The target is a PadR family transcriptional regulator from Actinomycetes, possibly a single domain of the full protein. Its binding site spans a largely hydrophobic helical surface, an adjoining strand edge and both ends of the chain.

Target sequence: MYATLSRLLKNGLVEVDGVEPGGGPDRKRYAITDAGVTDVSRWLAQPEKPEPYLQSTLYAKVVLALMTGRPAADLLDSQRAEHLRLMRELTRRKSDGDLAEQLICDHALFHLEADLRWLELTAARLDDLAKEVSA

Starting minibinder, 82 residues: DLEELLDRYLLAFAIASGNTFTVDDDGNITFKNLNVSGAKIFLKFFEFEFLSGDDADEEVKAFAKILRKSIKKQKAKEAAAQ

In silico complex, binder last:
Amino acid sequence: MYATLSRLLKNGLVEVDGVEPGGGPDRKRYAITDAGVTDVSRWLAQPEKPEPYLQSTLYAKVVLALMTGRPAADLLDSQRAEHLRLMRELTRRKSDGDLAEQLICDHALFHLEADLRWLELTAARLDDLAKEVSA
Amino acid sequence: DLEELLDRYLLAFAIASGNTFTVDDDGNITFKNLNVSGAKIFLKFFEFEFLSGDDADEEVKAFAKILRKSIKKQKAKEAAAQ
């Protein structure tokens, strides 16, 4: 974790905030900066690029949004919008393509349709997940 | 990019734990007042994504260890407080 802490300090996303009470040099306190809060808040609101595999980062973002009091429902809405944008692109590409292109696009479209169903299910369960995060 | 992801995960846990964390001389990070239930749920996804292979990144292993240690400390603290 030294590399991670060093990057965050260098980029101004965390800062040294003092030393813990009872105070040797052994325990430094760090605080997230306003820039750090802004950065991670924007990141948590940003949808992930759709991929054909399970997107564990999206799962993590939903959980972290709930843990930080950020609007996980808005993240899921933004994720759905990004999936639909890519599906429109693939539909146009399929329309102009030969059979090989059509098969490539159809494979991607089927995966994105499955992701949309998962997003709908997750949104419907979001209150239940929030209860589990708070338990 | 893994580095950017770990940066964001650490920042999110800092927010979730009162905007601060402490670091000892060995570089071990501690989150105060950790949400144990949330951290456990996060670890399921984190371990699934990054720790199922033989070649897991050392920073990934370190972050999982920090979270597991912080969970253990927080559960012990909660048990003592009853």
């Amino acid at each position: 974790m030294y590399a991670t802490l060093s990057r965050l300090l260098k980029n101004g996303l965390v800062e040294v905030d003092g030393v813990e009470p009872g105070g040797g040099p052994d325990r430094k306190r760090y605080a997230i900066t306003d820039a750090g809060v802004t950065d991670v808040s924007r990141w948590l609101a940003q949808p992930e690029k759709p991929e054909p595999y399970l997107q564990s980062t999206l799962y993590a973002k939903v959980v972290l949004a709930l843990m930080t009091g950020r609007p996980a429902a808005d993240l899921l809405d933004s994720q759905r919008a990004e999936h639909l944008r890519l599906m429109r692109e693939l539909t146009r590409r399929k329309s102009d393509g030969d059979l090989a292109e059509q098969l490539i696009c159809d494979h991607a479209l089927f995966h994105l349709e499955a992701d949309l169903r998962w997003l709908e299910l997750t949104a419907a369960r979001l209150d239940d997940l929030a209860k589990e995060v708070s338990a | 990019d893994l580095e950017e992801l770990l940066d964001r995960y650490l920042l999110a846990f800092a927010i979730a734990s009162g905007n601060t964390f402490t670091v000892d001389d060995d570089g071990n990070i501690t989150f105060k007042n950790l949400n144990v239930s949330g951290a456990k749920i996060f670890l399921k996804f984190f371990e699934f994504e990054f720790l199922s292979g033989d070649d897991a990144d050392e920073e990934v292993k370190a972050f999982a260890k920090i979270l597991r240690k912080s969970i253990k400390k927080q559960k012990a603290k909660e048990a003592a407080a009853q």

Every structure and effect described here came from computational prediction, and none was measured.

At the start, the binder's first helix lay across target L8, V40, W43 and L64, and its first strand paired with target K28 and Y30. The second helix met target S56, Y59 and V63, while the third covered target M1. Each variant was built on the best design so far, called the template.

Introducing L10S+F13W into the binder left its predicted affinity about the same. Serine gave up most of the leucine's contact with target L8, while tryptophan lay against target L64 and M67 as phenylalanine had. Both first-helix positions seemed to have some latitude, but the starting design remained the template.

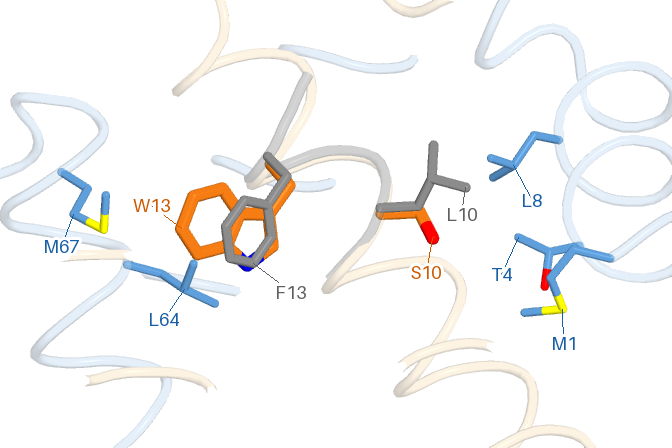
L10S+F13W is shown near target L8, L64 and M67, with old side chains in gray, new ones in orange and target residues in blue. Throughout, dashed lines are the polar contacts of just the one model drawn; a bond that most other predictions lack is treated as absent in the text.

F45Y+F63W also came out level in predicted affinity. In the second helix, tyrosine kept target Y59 but exchanged V63 for S56 and A60. In the third, tryptophan preserved the contact with target M1, so the larger rings brought no evident advantage.

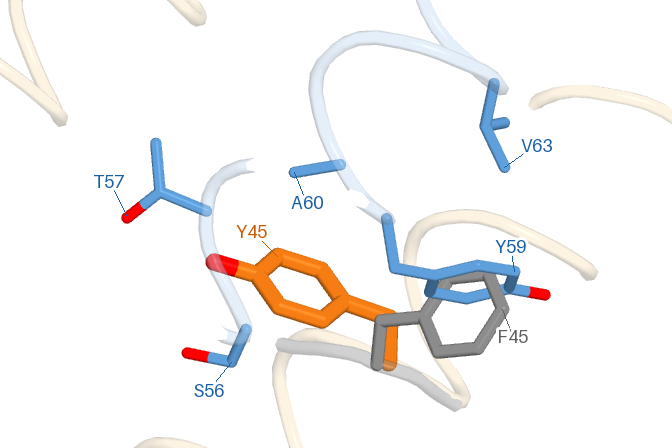
F45Y is shown beside target S56, Y59, A60 and V63.

In the models, V23F+F63Y appeared to compromise binding. Binder F23 retained the valine's strand pairing and packing and reached further, to target M1 and Y2, while binder Y63 stayed on M1. Binder G27 and A62 lost their contacts with that end of the target, so crowding may have offset the added packing.

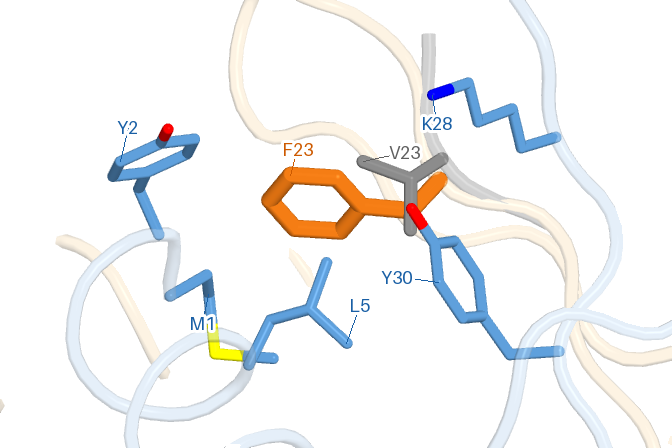
V23F is shown among target M1, Y2, L5, K28 and Y30.

Against the template, V23L+G27N likely tied on predicted binding. Leucine reproduced the valine's packing against target L5 and Y30 and its backbone bond to target K28. Asparagine lost the glycine's backbone hydrogen bond to target Y2, as did nearby binder D25, which suggested that those bonds contributed little.

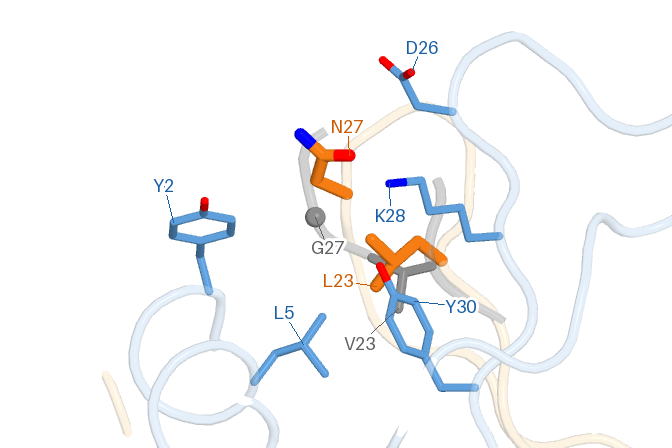
V23L+G27N is shown with target Y2, L5, K28 and Y30.

Introducing S37D+E59D kept the expected affinity roughly unchanged. Binder D37 lost the serine's hydrogen bond to the backbone of target A135 and only grazed the C-terminus. The shorter acid at position 59 traded a hydrogen bond with target T4 for one with the backbone of target M1. Neither original bond looked essential.

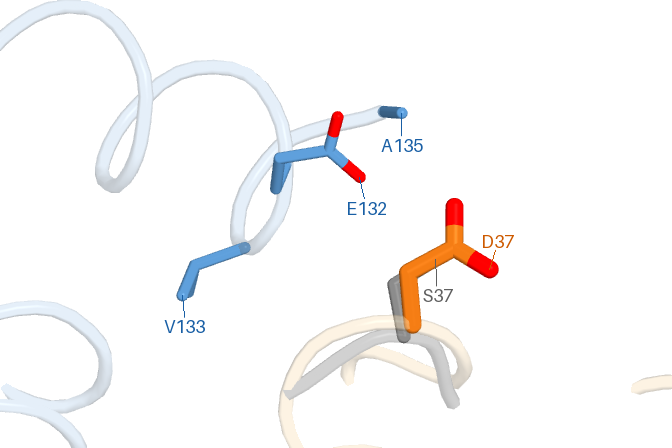
S37D is shown next to target E132, V133 and A135.

Y9L+F45H moved predicted affinity up and became the template. Leucine only brushed target W43 and L64, where tyrosine had rested against both and A60. Histidine left target V63, settled against S56, Y59 and A60, and hydrogen-bonded to the S56 backbone, while binder F50 gained contact with the same serine. A compact polar ring may suit that spot by combining packing with a backbone bond, although the two substitutions were not tested separately.

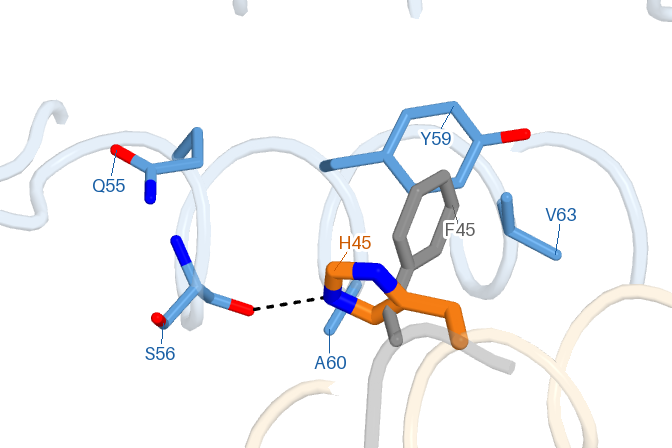
F45H is shown against target S56, Y59, A60 and V63.

As modelled, L6Y+F21Y appeared to compromise binding severely. Position 6 skimmed target T4 before and after. Binder Y21 kept the strand pairing and the contacts with target L5 and Y30, but lost target V14. Placing a hydroxyl in this hydrophobic pocket was a plausible cost, though an effect of L6Y could not be excluded.

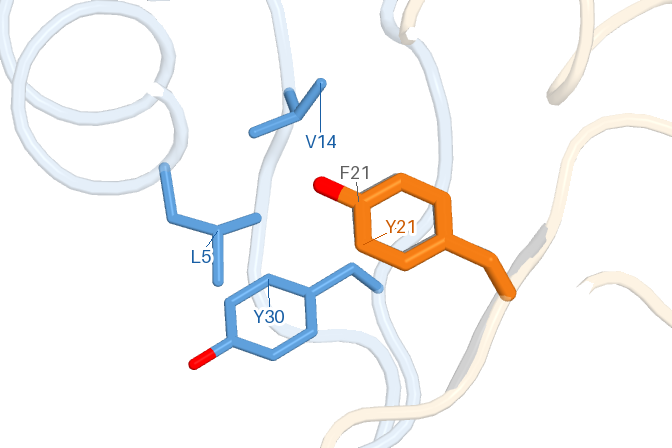
F21Y is shown with target L5, V14 and Y30.

Against the template, D7P+F13Y likely lost by a wide margin on predicted binding. Proline touched target T4 and L8 but gave up the aspartate's salt bridge to target R7, whereas tyrosine retained the contacts with target L64 and M67. Proline lacks the backbone hydrogen bond donor that a helix uses, so it may also have strained the first helix.

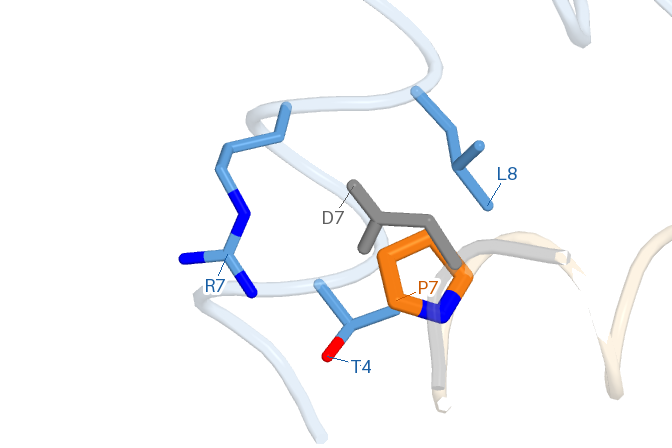
D7P is shown near target T4, R7 and L8.

Introducing L9F+L11M raised predicted affinity, and both substitutions joined H45 in the template. Phenylalanine restored the packing against target W43, A60 and L64 that leucine had largely lacked, without the original tyrosine's hydroxyl. Methionine met the same target residues as its predecessor: L8, L13, I32, G36 and V40. The contacts pointed to better filling of the hydrophobic surface at position 9 as the likelier explanation.

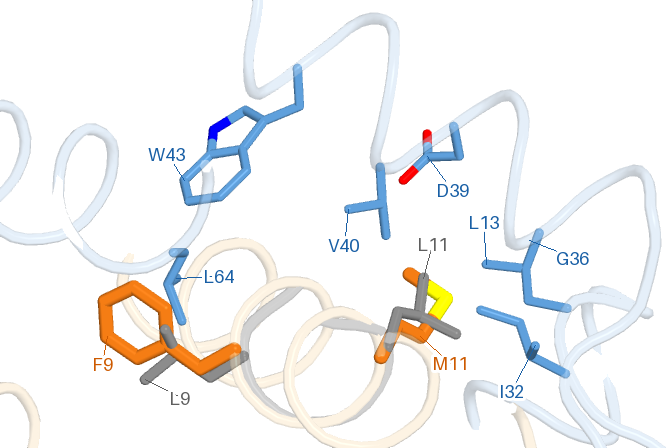
L9F+L11M is shown among target L13, I32, V40, W43 and L64.

R8K+M11L registered as flat in predicted affinity and was not carried forward. Lysine kept the arginine's salt bridge to target D39 and its contact with target W43. Leucine retained all of the methionine's partners except target G36, which supported the inference that the preceding gain owed more to binder F9.

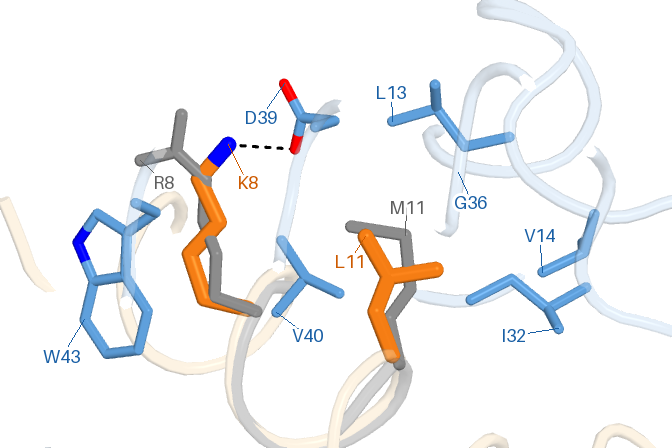
R8K+M11L is shown with target L13, I32, G36, D39 and W43.

By the predictions, R8K+I15L appeared neutral. Lysine again stood in for arginine at target D39 and W43. Leucine held target V37 and T68 but lost the isoleucine's contacts with I32 and V40, so position 15 seemed to tolerate a differently branched aliphatic side chain.

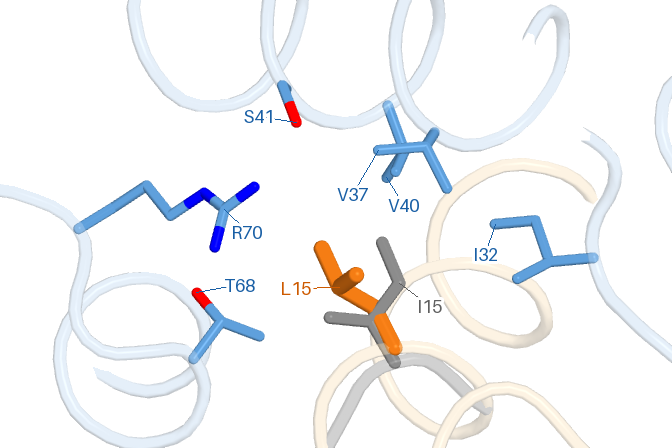
I15L is shown beside target I32, V37, V40 and T68.

Compared with the template, E59F+A62I likely lost on computed binding. Glutamate had hydrogen-bonded to target T4, and both original residues had touched target M1. Neither replacement held a lasting contact, suggesting that bulkier hydrophobic groups on this part of the third helix fitted poorly against the target's N-terminus.

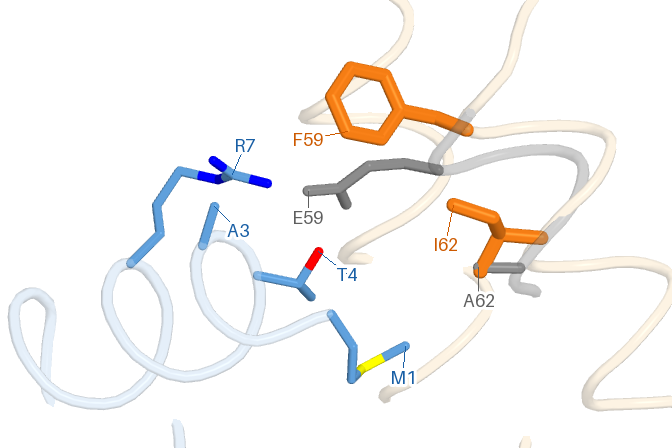
E59F+A62I is shown near target M1, A3, T4 and R7.

Introducing R8Q+F50N sharply lowered predicted affinity. Glutamine stayed against target W43 but reduced the salt bridge with target D39 to a hydrogen bond. Asparagine lost the phenylalanine's contact with target S56, and binder S37 and G38 let go of the target's C-terminus. The missing charge, the missing ring or both could have been responsible.

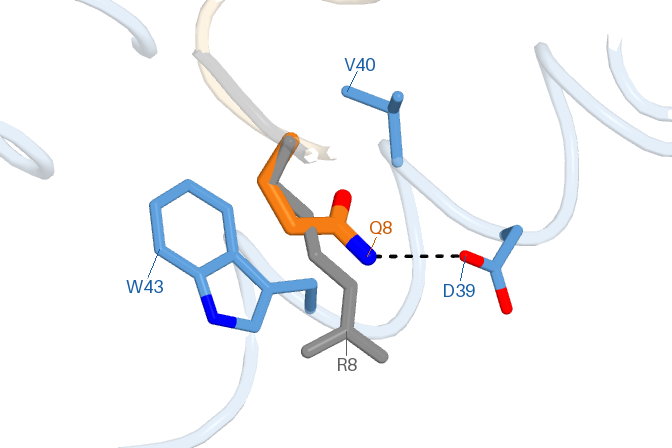
R8Q is shown with target D39, V40 and W43.

R8K+D25I read as level in predicted affinity, leaving the template unchanged. Lysine preserved the salt bridge to target D39. Isoleucine removed a negative charge close to target D26 and formed a backbone hydrogen bond with it. That apparent improvement brought no clear gain, perhaps because water already screened the repulsion between the loops.

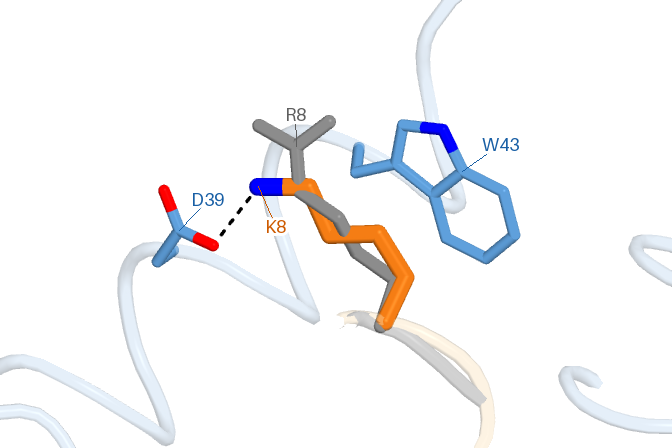
R8K is shown beside target D39 and W43.

In the models, T30W+F50S appeared to weaken binding greatly. Tryptophan reached target R27 from a position that had no stable contact, while serine lost the packing against target S56. Binder S37 and G38 again released the target's C-terminus. This echo of the F50N variant suggested that the ring helped seat the second helix, although neither variant changed it alone.

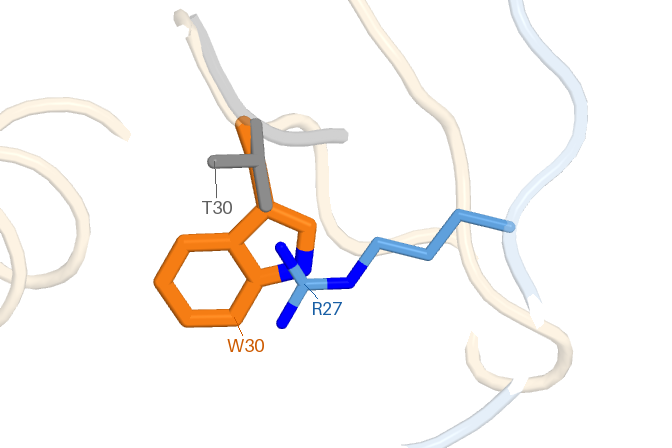
T30W is shown next to target R27.

Against the template, I41R+F42Y likely lost heavily on predicted binding. Arginine formed a salt bridge with target E132 but abandoned the isoleucine's contacts with target V63 and V133. Tyrosine kept target L64 while losing A60 and V63, and binder E49 and F50 came away from target S56. The new charge pair apparently could not replace nonpolar packing along the second helix.

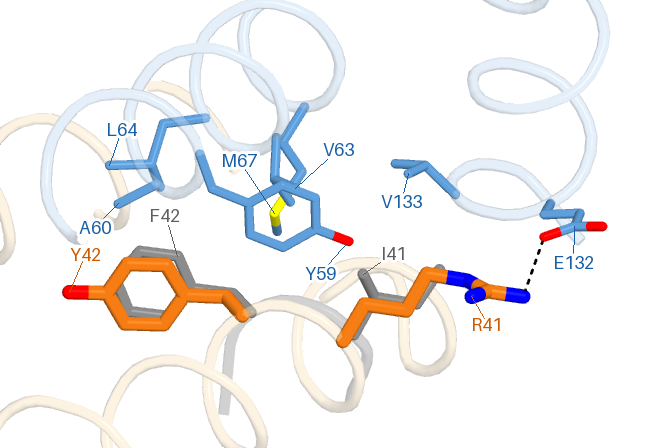
I41R+F42Y is shown among target A60, V63, L64, E132 and V133.

Introducing R8A+M11I lowered the expected affinity. Alanine still touched target W43 but could not pair with target D39, and isoleucine kept the methionine's partners apart from target G36. Leucine had lost that same contact without an evident penalty, so the missing charge was the stronger suspect, though isoleucine's branching may also have mattered.

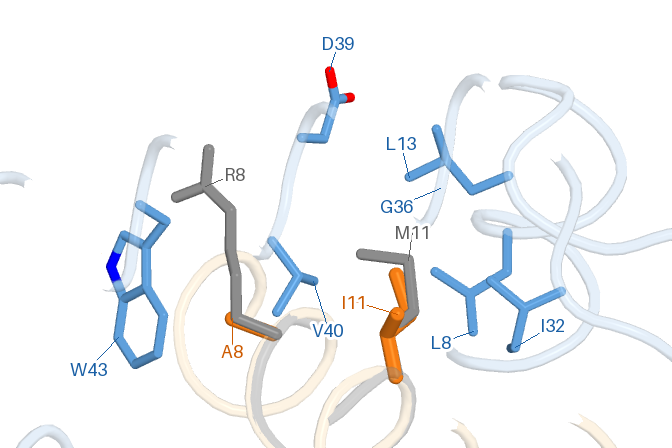
R8A+M11I is shown with target L13, I32, G36, D39 and W43.

The best design was the template established by L9F+L11M. It differed from the start by Y9F+L11M+F45H and was predicted to bind far better.

Final sequence: DLEELLDRFLMAFAIASGNTFTVDDDGNITFKNLNVSGAKIFLKHFEFEFLSGDDADEEVKAFAKILRKSIKKQKAKEAAAQ

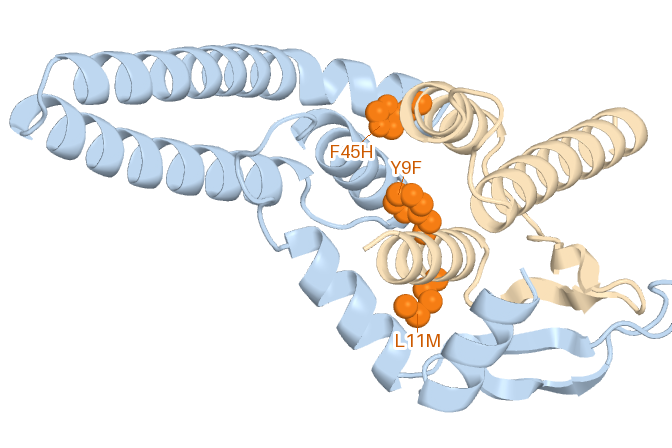
The final complex is shown with the target in pale blue, the binder in pale orange and the side chains of Y9F+L11M+F45H as orange spheres.

Overall, the predictions favored a first helix with a hydrophobic face flanked by charges: phenylalanine at binder position 9 against target W43 and L64, methionine or leucine at 11, and isoleucine or leucine at 15. Beside these, they favored aspartate at 7 for target R7, and arginine or lysine at 8 for target D39. On the binder's pairing strand, they preferred phenylalanine at 21 and valine or leucine at 23. Its second helix fared best with nonpolar I41 and F42 over target V63, and with H45 and F50 beside target S56.

The changes to avoid, each seen only alongside another substitution, were proline at binder position 7, an uncharged residue at 8, tyrosine at 21 or 42, arginine at 41, a small polar residue at 50, and bulky groups at 23, 59 or 62 near the target's N-terminus. The predictions favored preserving the central packing and the salt bridges at positions 7 and 8 over adding contacts at the rim.